Editing a minibinder against a DUF1795 protein

The surface covered by this binder consists of exposed β-strand edges, an adjoining patch of largely nonpolar side chains, and one side of a helix. It belongs to a DUF1795 domain-containing protein from Polyangiaceae. All structures here are computed, and every effect comes from comparing predicted interfaces rather than from measurement.

Target sequence: MPFYHTQEAGFDIPAGWTDGSVNMLEYRRPEGLMRLVLARTPEGGKALSALVEARLVEQRRQLPFYELTRRAEALTAGVPSIETVATFREGDQVSYQRSLCLVFKPSFLVLAVHGPVALQADLDAMFEQAVTTLRPRPRGN

Starting binder, 71 residues: MDGVRVFNVRNLMPDDPEKREEEFKELARAFAREYSRQTGEDALARISKLLLIARGGPEMAAALAALEAEQ

Predicted starting complex, target first:
Amino acid sequence: MPFYHTQEAGFDIPAGWTDGSVNMLEYRRPEGLMRLVLARTPEGGKALSALVEARLVEQRRQLPFYELTRRAEALTAGVPSIETVATFREGDQVSYQRSLCLVFKPSFLVLAVHGPVALQADLDAMFEQAVTTLRPRPRGN
Amino acid sequence: MDGVRVFNVRNLMPDDPEKREEEFKELARAFAREYSRQTGEDALARISKLLLIARGGPEMAAALAALEAEQ
């Protein structure tokens, strides 16, 4: 039976269940809302690159004037990862998105910052601090 | 409105494709309720857009479209 952790406690969950929880920090600035989001979905036996490509296809389909400006592979805390950077229109403003995607079985994790492009430097700083301090929780501990 | 808001929206779900759409709709509703609780604003449309942006993927997009059709 898989063991599940919250910040406060751990407990067993049924086999075949997964964590789809979303965590968000939202920061109001004069320019708009800055967000740091961690999202999860089942990886479903798919490779990291396939999961990222499906996400990018859908983002191009759904987000007005979506422009992918960077896609890079790296290691994050020893785990293969893909970083994407994009802009898109959100109402009358241009939004900036920077995402780190990785597989930590059984989950596909996306750690992303999002906000007005005017705040790109602050969004990059927030992203970089989160990514460089990212620590996978030890199994069974 | 000058601080940080924190949202921790739990969504433990069966890994079952037949239930996936309803589970993602429930995530959106739960997130919107929590956003409304913290902000006092009706939030479903805003949270739906946020989930398209942040989580993404075709299954999330399909679930959000279905949820919108119910409104």

The binder's first strand pairs with the target from Val22 to Glu26, and a short second strand pairs at target Thr18. Its first helix lies over target Val22 and Met24, while its second reaches toward target Val37, Phe88 and His114. Each design is made from, and compared with, the best one so far, called the template. Edits always refer to binder positions.

With L50Q, predicted binding suffers greatly. Binder Leu50 rests against target Met24 and Arg35, and with glutamine in its place no reliable bound arrangement emerges. A polar amide is probably a poor substitute for a leucine lying against methionine and the hydrocarbon stem of arginine.

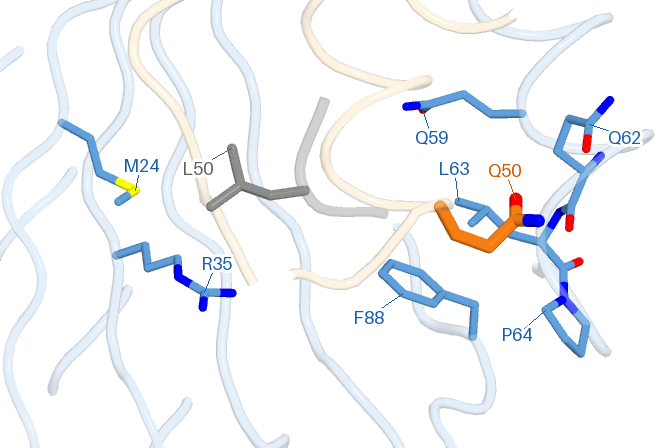
L50Q is overlaid on the template's pose near target Met24, Arg35 and Phe88, with the old side chain gray, the new one orange and target residues blue. Dashes in these pictures mark polar contacts in a single prediction; the description keeps to bonds found in a majority of the models.

Bearing A54R+G57A, the binder is predicted to bind much less strongly, and again the model cannot place it with confidence. In the template, binder Ala54 sits against target Val37 and hydrogen-bonds through its backbone to target Arg55, while binder Gly57 lies in the following loop. A long cation may fit badly beside a valine and another arginine, but this pair cannot separate the two edits.

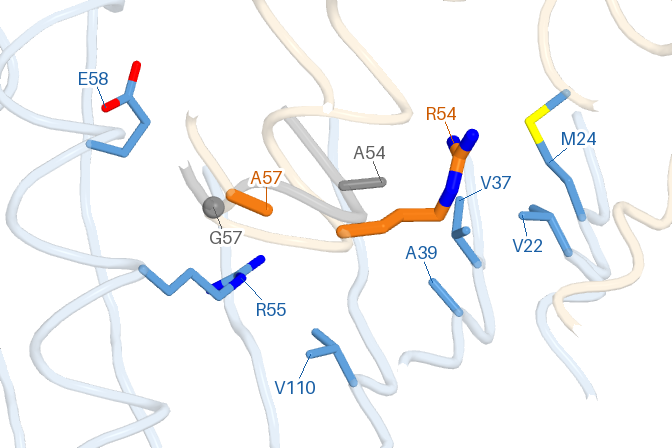
A54R+G57A is overlaid on the template's pose, with target Val37, Ala39, Arg55 and Glu58.

G57A alone is thought to leave the binder far less able to bind. Binder Gly57 only grazes target Arg55 and Glu58, and alanine grazes just Glu58. Nearby, binder Arg55 loses contact with target Ala39, and binder Leu51 meets target Val22. These shifts hardly explain so large a loss; perhaps the loop needs a backbone conformation that glycine adopts most easily. Since G57A suffices for a large drop, the effect of A54R remains unknown.

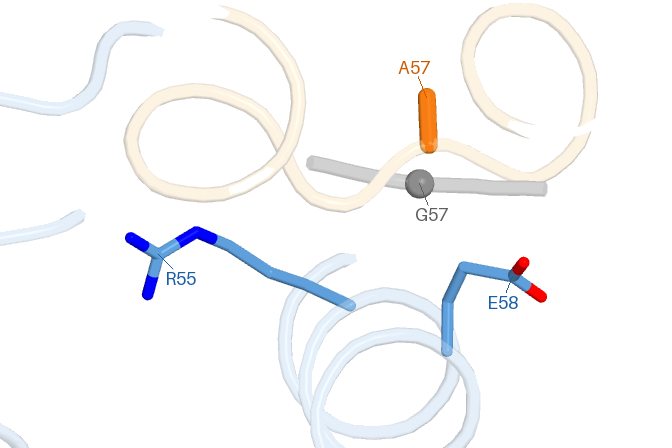
G57A is shown beside target Arg55 and Glu58.

The V6F+F7M variant's predicted affinity decreases sharply. Both positions are in the first strand, where binder Val6 touches target Leu25, and binder Phe7 both pairs with the backbone of target Met24 and lies against that residue. The variant has no dependable pose. Extra bulk at 6 or a more flexible side chain at 7 could disturb the pairing, and either edit might be responsible.

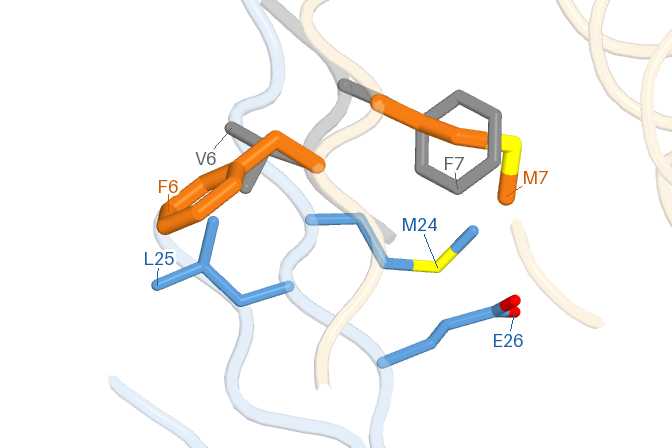
V6F+F7M is shown with target Met24, Leu25 and Glu26.

For R10H, modelled binding is essentially unaffected. In the loop between the binder's strands, histidine keeps the arginine's contact with target Thr6 and adds a hydrogen bond to target Tyr4. Binder Asn11 gains backbone pairing with target Ser21, while binder Asp15 loses contact with target Pro42. New hydrogen bonds need not bring a net gain, and the starting binder remains the template.

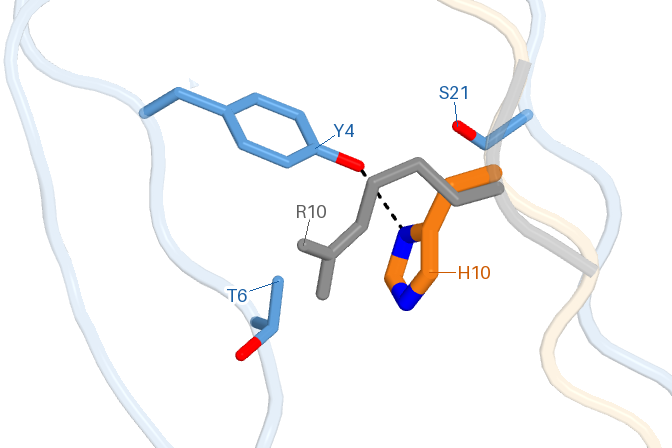
R10H is shown with target Tyr4, Thr6 and Ser21.

Carrying N11F, the binder is expected to bind much more strongly. In the same loop, binder Asn11 touches target Gly20 and makes backbone hydrogen bonds to Gly20 and Ser21. Phenylalanine keeps those bonds and adds backbone pairing with Ser21, though its ring finds no clear partner. Binder Leu12 trades target Tyr4 and Asp19 for Ile13, and binder Asp15 settles against target Gly16 and Trp17. The Ser21 pairing also appears with R10H, so the gain may owe more to this reseating of the second strand. N11F enters the template.

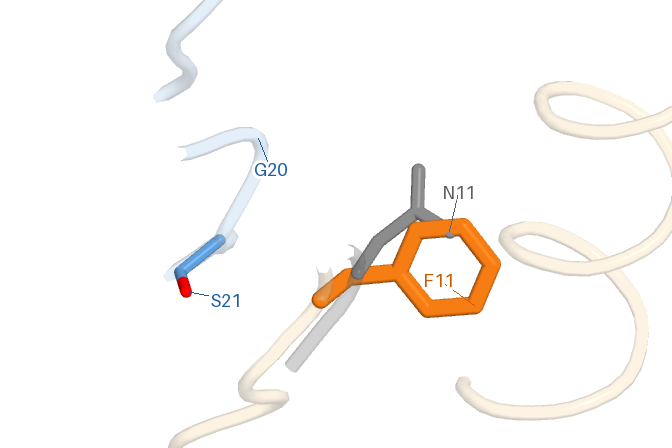
N11F is shown with target Gly20 and Ser21.

R46E+R55I is thought to leave the binder better able to bind. In the second helix, binder Arg46 lies near two like charges, target Arg28 and Arg35, whereas glutamate forms a salt bridge with Arg35. At binder position 55, isoleucine gives up the arginine's hydrogen bonds to target Arg40 and Thr41 but keeps the contact with target Ala39 and the backbone bond to target Arg55. Elsewhere, binder Phe24 reaches target Thr41, and binder Tyr35 hydrogen-bonds to target Arg35. Turning repulsion into attraction is a plausible cause, although neither edit is tested alone. Both join the template.

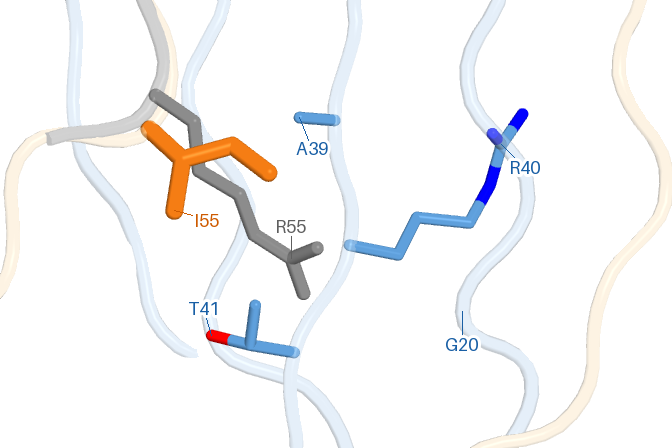
R55I, one edit of the pair, is shown with target Gly20, Ala39, Arg40 and Thr41.

The G3D+K49F variant's computed affinity is roughly maintained. Near the binder's N-terminus, Gly3 pairs with the backbone of target Arg28, while aspartate here only brushes that region. In the second helix, binder Lys49 forms a salt bridge with target Glu90, and phenylalanine instead leans on target Leu63, Phe88 and Glu90. Nonpolar contact may make up for the lost polar bonds. Neither edit is kept.

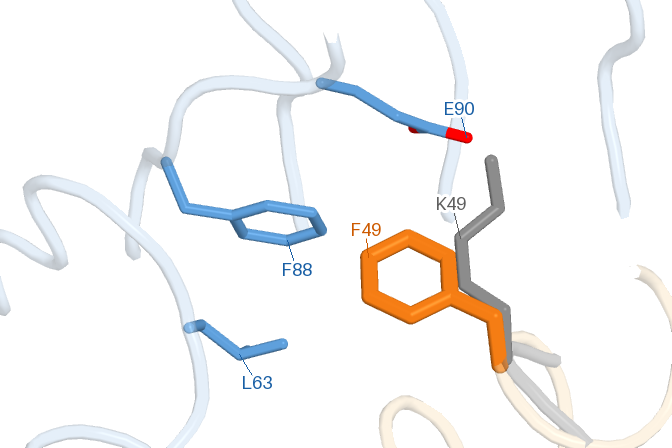
K49F, one edit of the pair, is shown with target Leu63, Phe88 and Glu90.

With G3F+I55W, predicted binding suffers. Binder Phe3 keeps the glycine's backbone pairing with target Arg28 and adds nothing. Binder Trp55 extends beyond the isoleucine's partner, target Ala39, to target Arg40 and Thr41, and binder Phe24 loses its own contact with Thr41. The indole may be crowding out a neighbor, though G3F could also contribute.

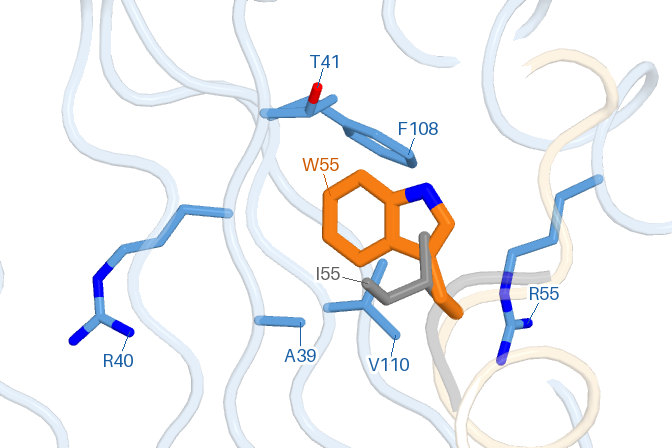
I55W, one edit of the pair, is shown with target Ala39, Arg40, Thr41 and Arg55.

Bearing Y35M, the binder is predicted to bind far less strongly. From the first helix, binder Tyr35 lies against target Met24 and Glu26 and hydrogen-bonds to target Glu26 and Arg35. Methionine scarcely reaches Met24 and Glu26 and makes neither bond, and contacts gained elsewhere do not compensate. Tyrosine seems to suit this mixed site by offering a ring for the nonpolar part and a hydroxyl for the charged part.

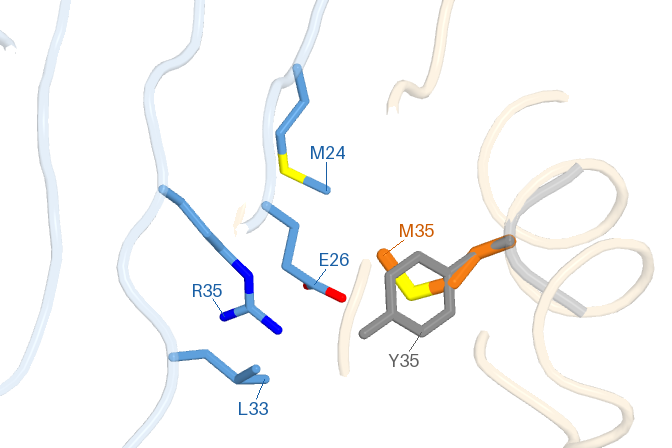
Y35M is shown with target Met24, Glu26, Leu33 and Arg35.

F7L+F31L is thought to leave the binder about as able to bind as before. Binder Leu7 preserves the phenylalanine's backbone pairing and side-chain contact with target Met24. In the first helix, binder Leu31 keeps target Val22 but no longer reaches Met24, while binder Arg5 moves away from target Arg28 and forms a salt bridge with target Glu26. Aromatic rings appear dispensable at these positions, though the new salt bridge may hide a small cost. The template is unchanged.

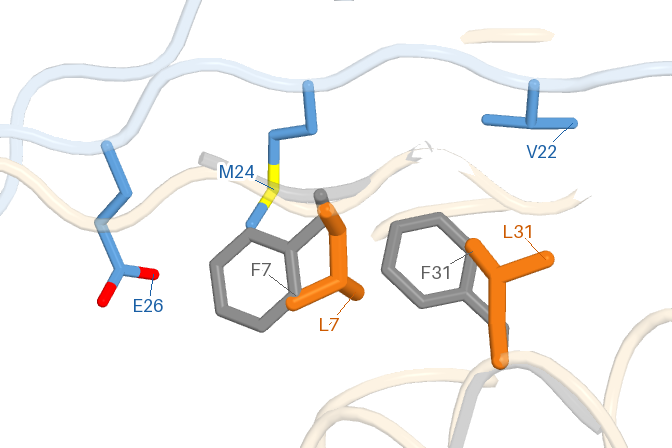
F7L+F31L is shown with target Val22, Met24 and Glu26.

The F11P+G57S variant's predicted affinity decreases steeply. Binder Pro11 still pairs with target Gly20 but loses the phenylalanine's backbone bonds to target Ser21, and binder Asp15 lets go of target Trp17 and Thr18. Binder Ser57, like alanine before it, only skims target Glu58. Both edits are suspect: proline has no backbone NH to donate, and serine removes the glycine that this loop appears to need.

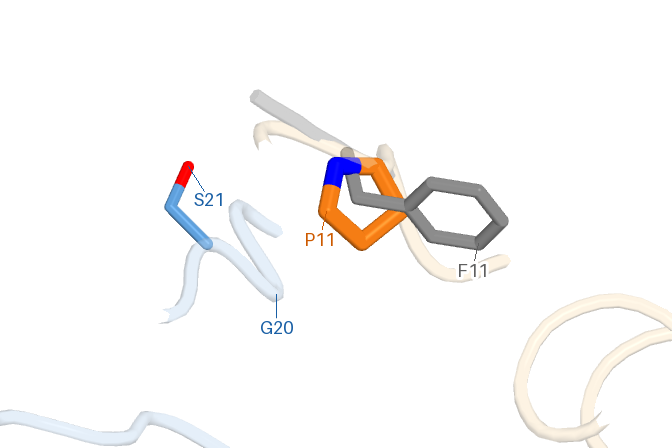
F11P, one edit of the pair, is shown with target Gly20 and Ser21.

For M13F, modelled binding suffers. In the second strand, binder Met13 pairs with target Thr18 and touches target Pro42. Phenylalanine keeps both and adds target Gly20 and Thr41, but binder Asp15 loses its backbone pairing with target Gly16, its contact with Trp17 and its hydrogen bond to Thr18. The rigid ring seems to gain local contact at the price of loosening the end of the strand.

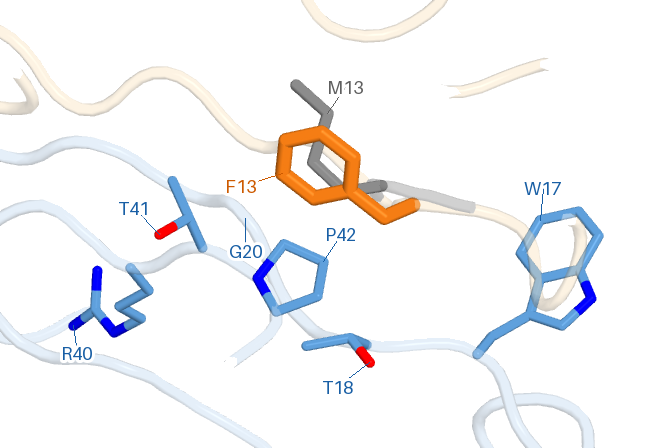
M13F is shown with target Trp17, Thr18, Gly20, Thr41 and Pro42.

Carrying F7W+I53E, the binder is expected to bind much less strongly, and no trustworthy pose is found. In the template, binder Phe7 lies on target Met24, while binder Ile53 nestles against target Phe88 and His114 and bonds through its backbone to target Gln59 and Gln97. Burying a carboxylate there would probably be costly, and tryptophan may be too large for a site that accepts leucine or phenylalanine. Their shares cannot be separated.

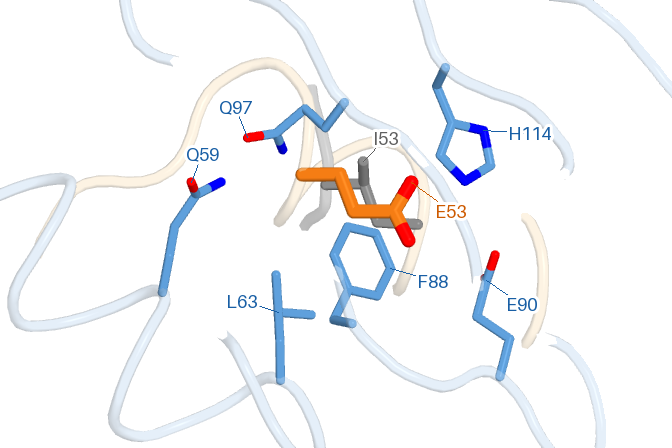
I53E, one edit of the pair, is shown with target Gln59, Phe88, Gln97 and His114.

D15Y+F24V is thought to leave the binder far less able to bind. Binder Tyr15 keeps the backbone pairing with target Gly16 but exchanges the aspartate's hydrogen bond to Thr18 and contacts with Gly16 and Trp17 for contacts with target Thr18 and Pro42. Binder Val24 no longer holds target Thr41 as phenylalanine does, and binder Met13 loses target Pro42. Either edit, or both, may unsettle this end of the interface.

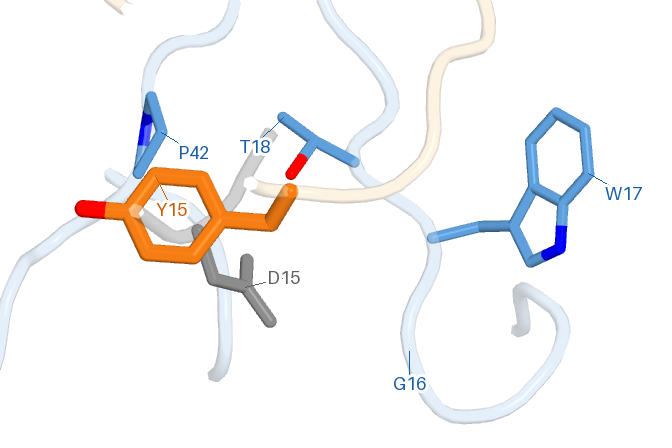
D15Y, one edit of the pair, is shown with target Gly16, Trp17, Thr18 and Pro42.

The L12T+P58V variant's computed affinity decreases greatly. Binder Leu12 lies against target Ile13 and Trp17, and the shorter, more polar threonine retains only Ile13. In the third helix, binder Pro58 touches target Ala54, whereas valine merely brushes target Glu58. Each edit removes a nonpolar contact, so either could explain the loss.

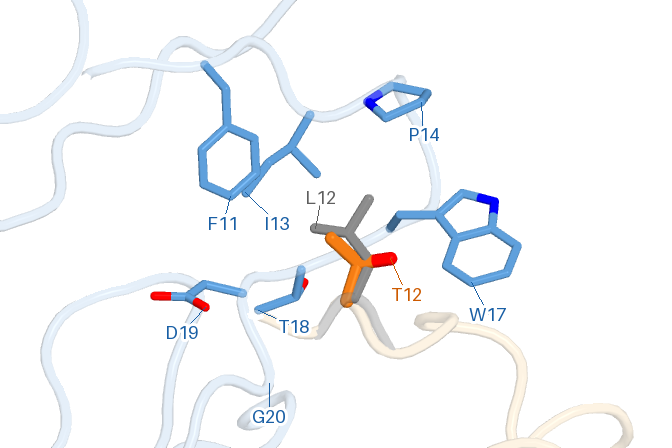
L12T, one edit of the pair, is shown with target Phe11, Ile13 and Trp17.

With G3D alone, predicted binding is essentially unaffected. Binder Asp3 keeps the glycine's backbone pairing with target Arg28 and adds side-chain contact and a salt bridge to it. An ion pair near a chain end is probably exposed to water and worth little. The edit is not kept, and the result suggests that K49F is also close to neutral.

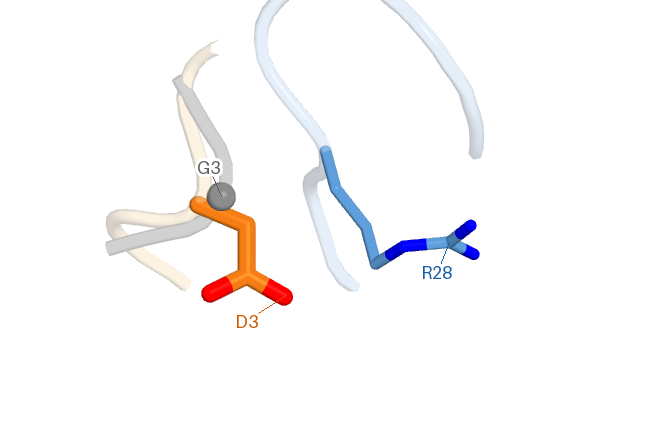
G3D is shown with target Arg28.

The best design overall carries N11F+R46E+R55I. It has a confidently modelled interface and is predicted to bind far better than the starting binder.

Its sequence is: MDGVRVFNVRFLMPDDPEKREEEFKELARAFAREYSRQTGEDALAEISKLLLIAIGGPEMAAALAALEAEQ

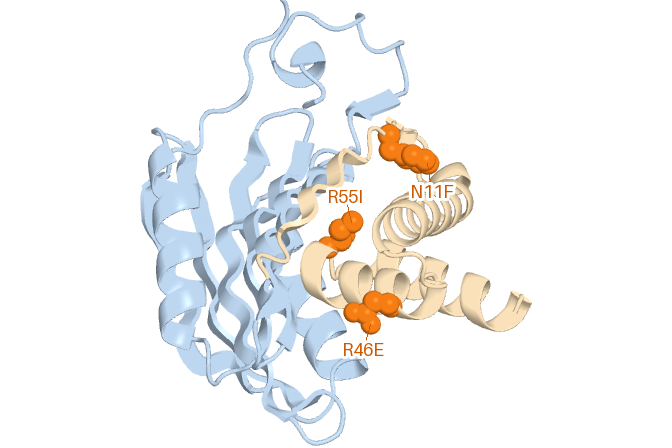
The whole complex is shown with the target pale blue, the binder pale orange and the side chains that differ from the start as orange spheres.

For this target, the predictions favor a binder that pairs its backbone along the stretch from target Gly16 to Arg28. They prefer phenylalanine to asparagine at binder position 11, and the flexible methionine to phenylalanine at 13. Leu12 against target Trp17 and Asp15 beside target Thr18 look worth keeping, though each is changed only alongside another edit.

Over target Met24 and Arg35, the predictions favor a nonpolar leucine at binder position 50 and a tyrosine at 35 that can also bond to target Glu26. Leucine or phenylalanine serves at 7 and 31. Glutamate at 46, facing target Arg35, is favored together with isoleucine at 55, and the loop at 57 does best with glycine. Evidence from paired edits also supports keeping binder Val6, Phe24, Ile53, Ala54 and Pro58, while positions 3, 10 and 49 allow some variation.

The predictions discourage polar or charged side chains at the nonpolar contacts, positive charge facing the target's arginines, proline where the backbone forms hydrogen bonds, and large rings that add contacts of their own while displacing those of their neighbors.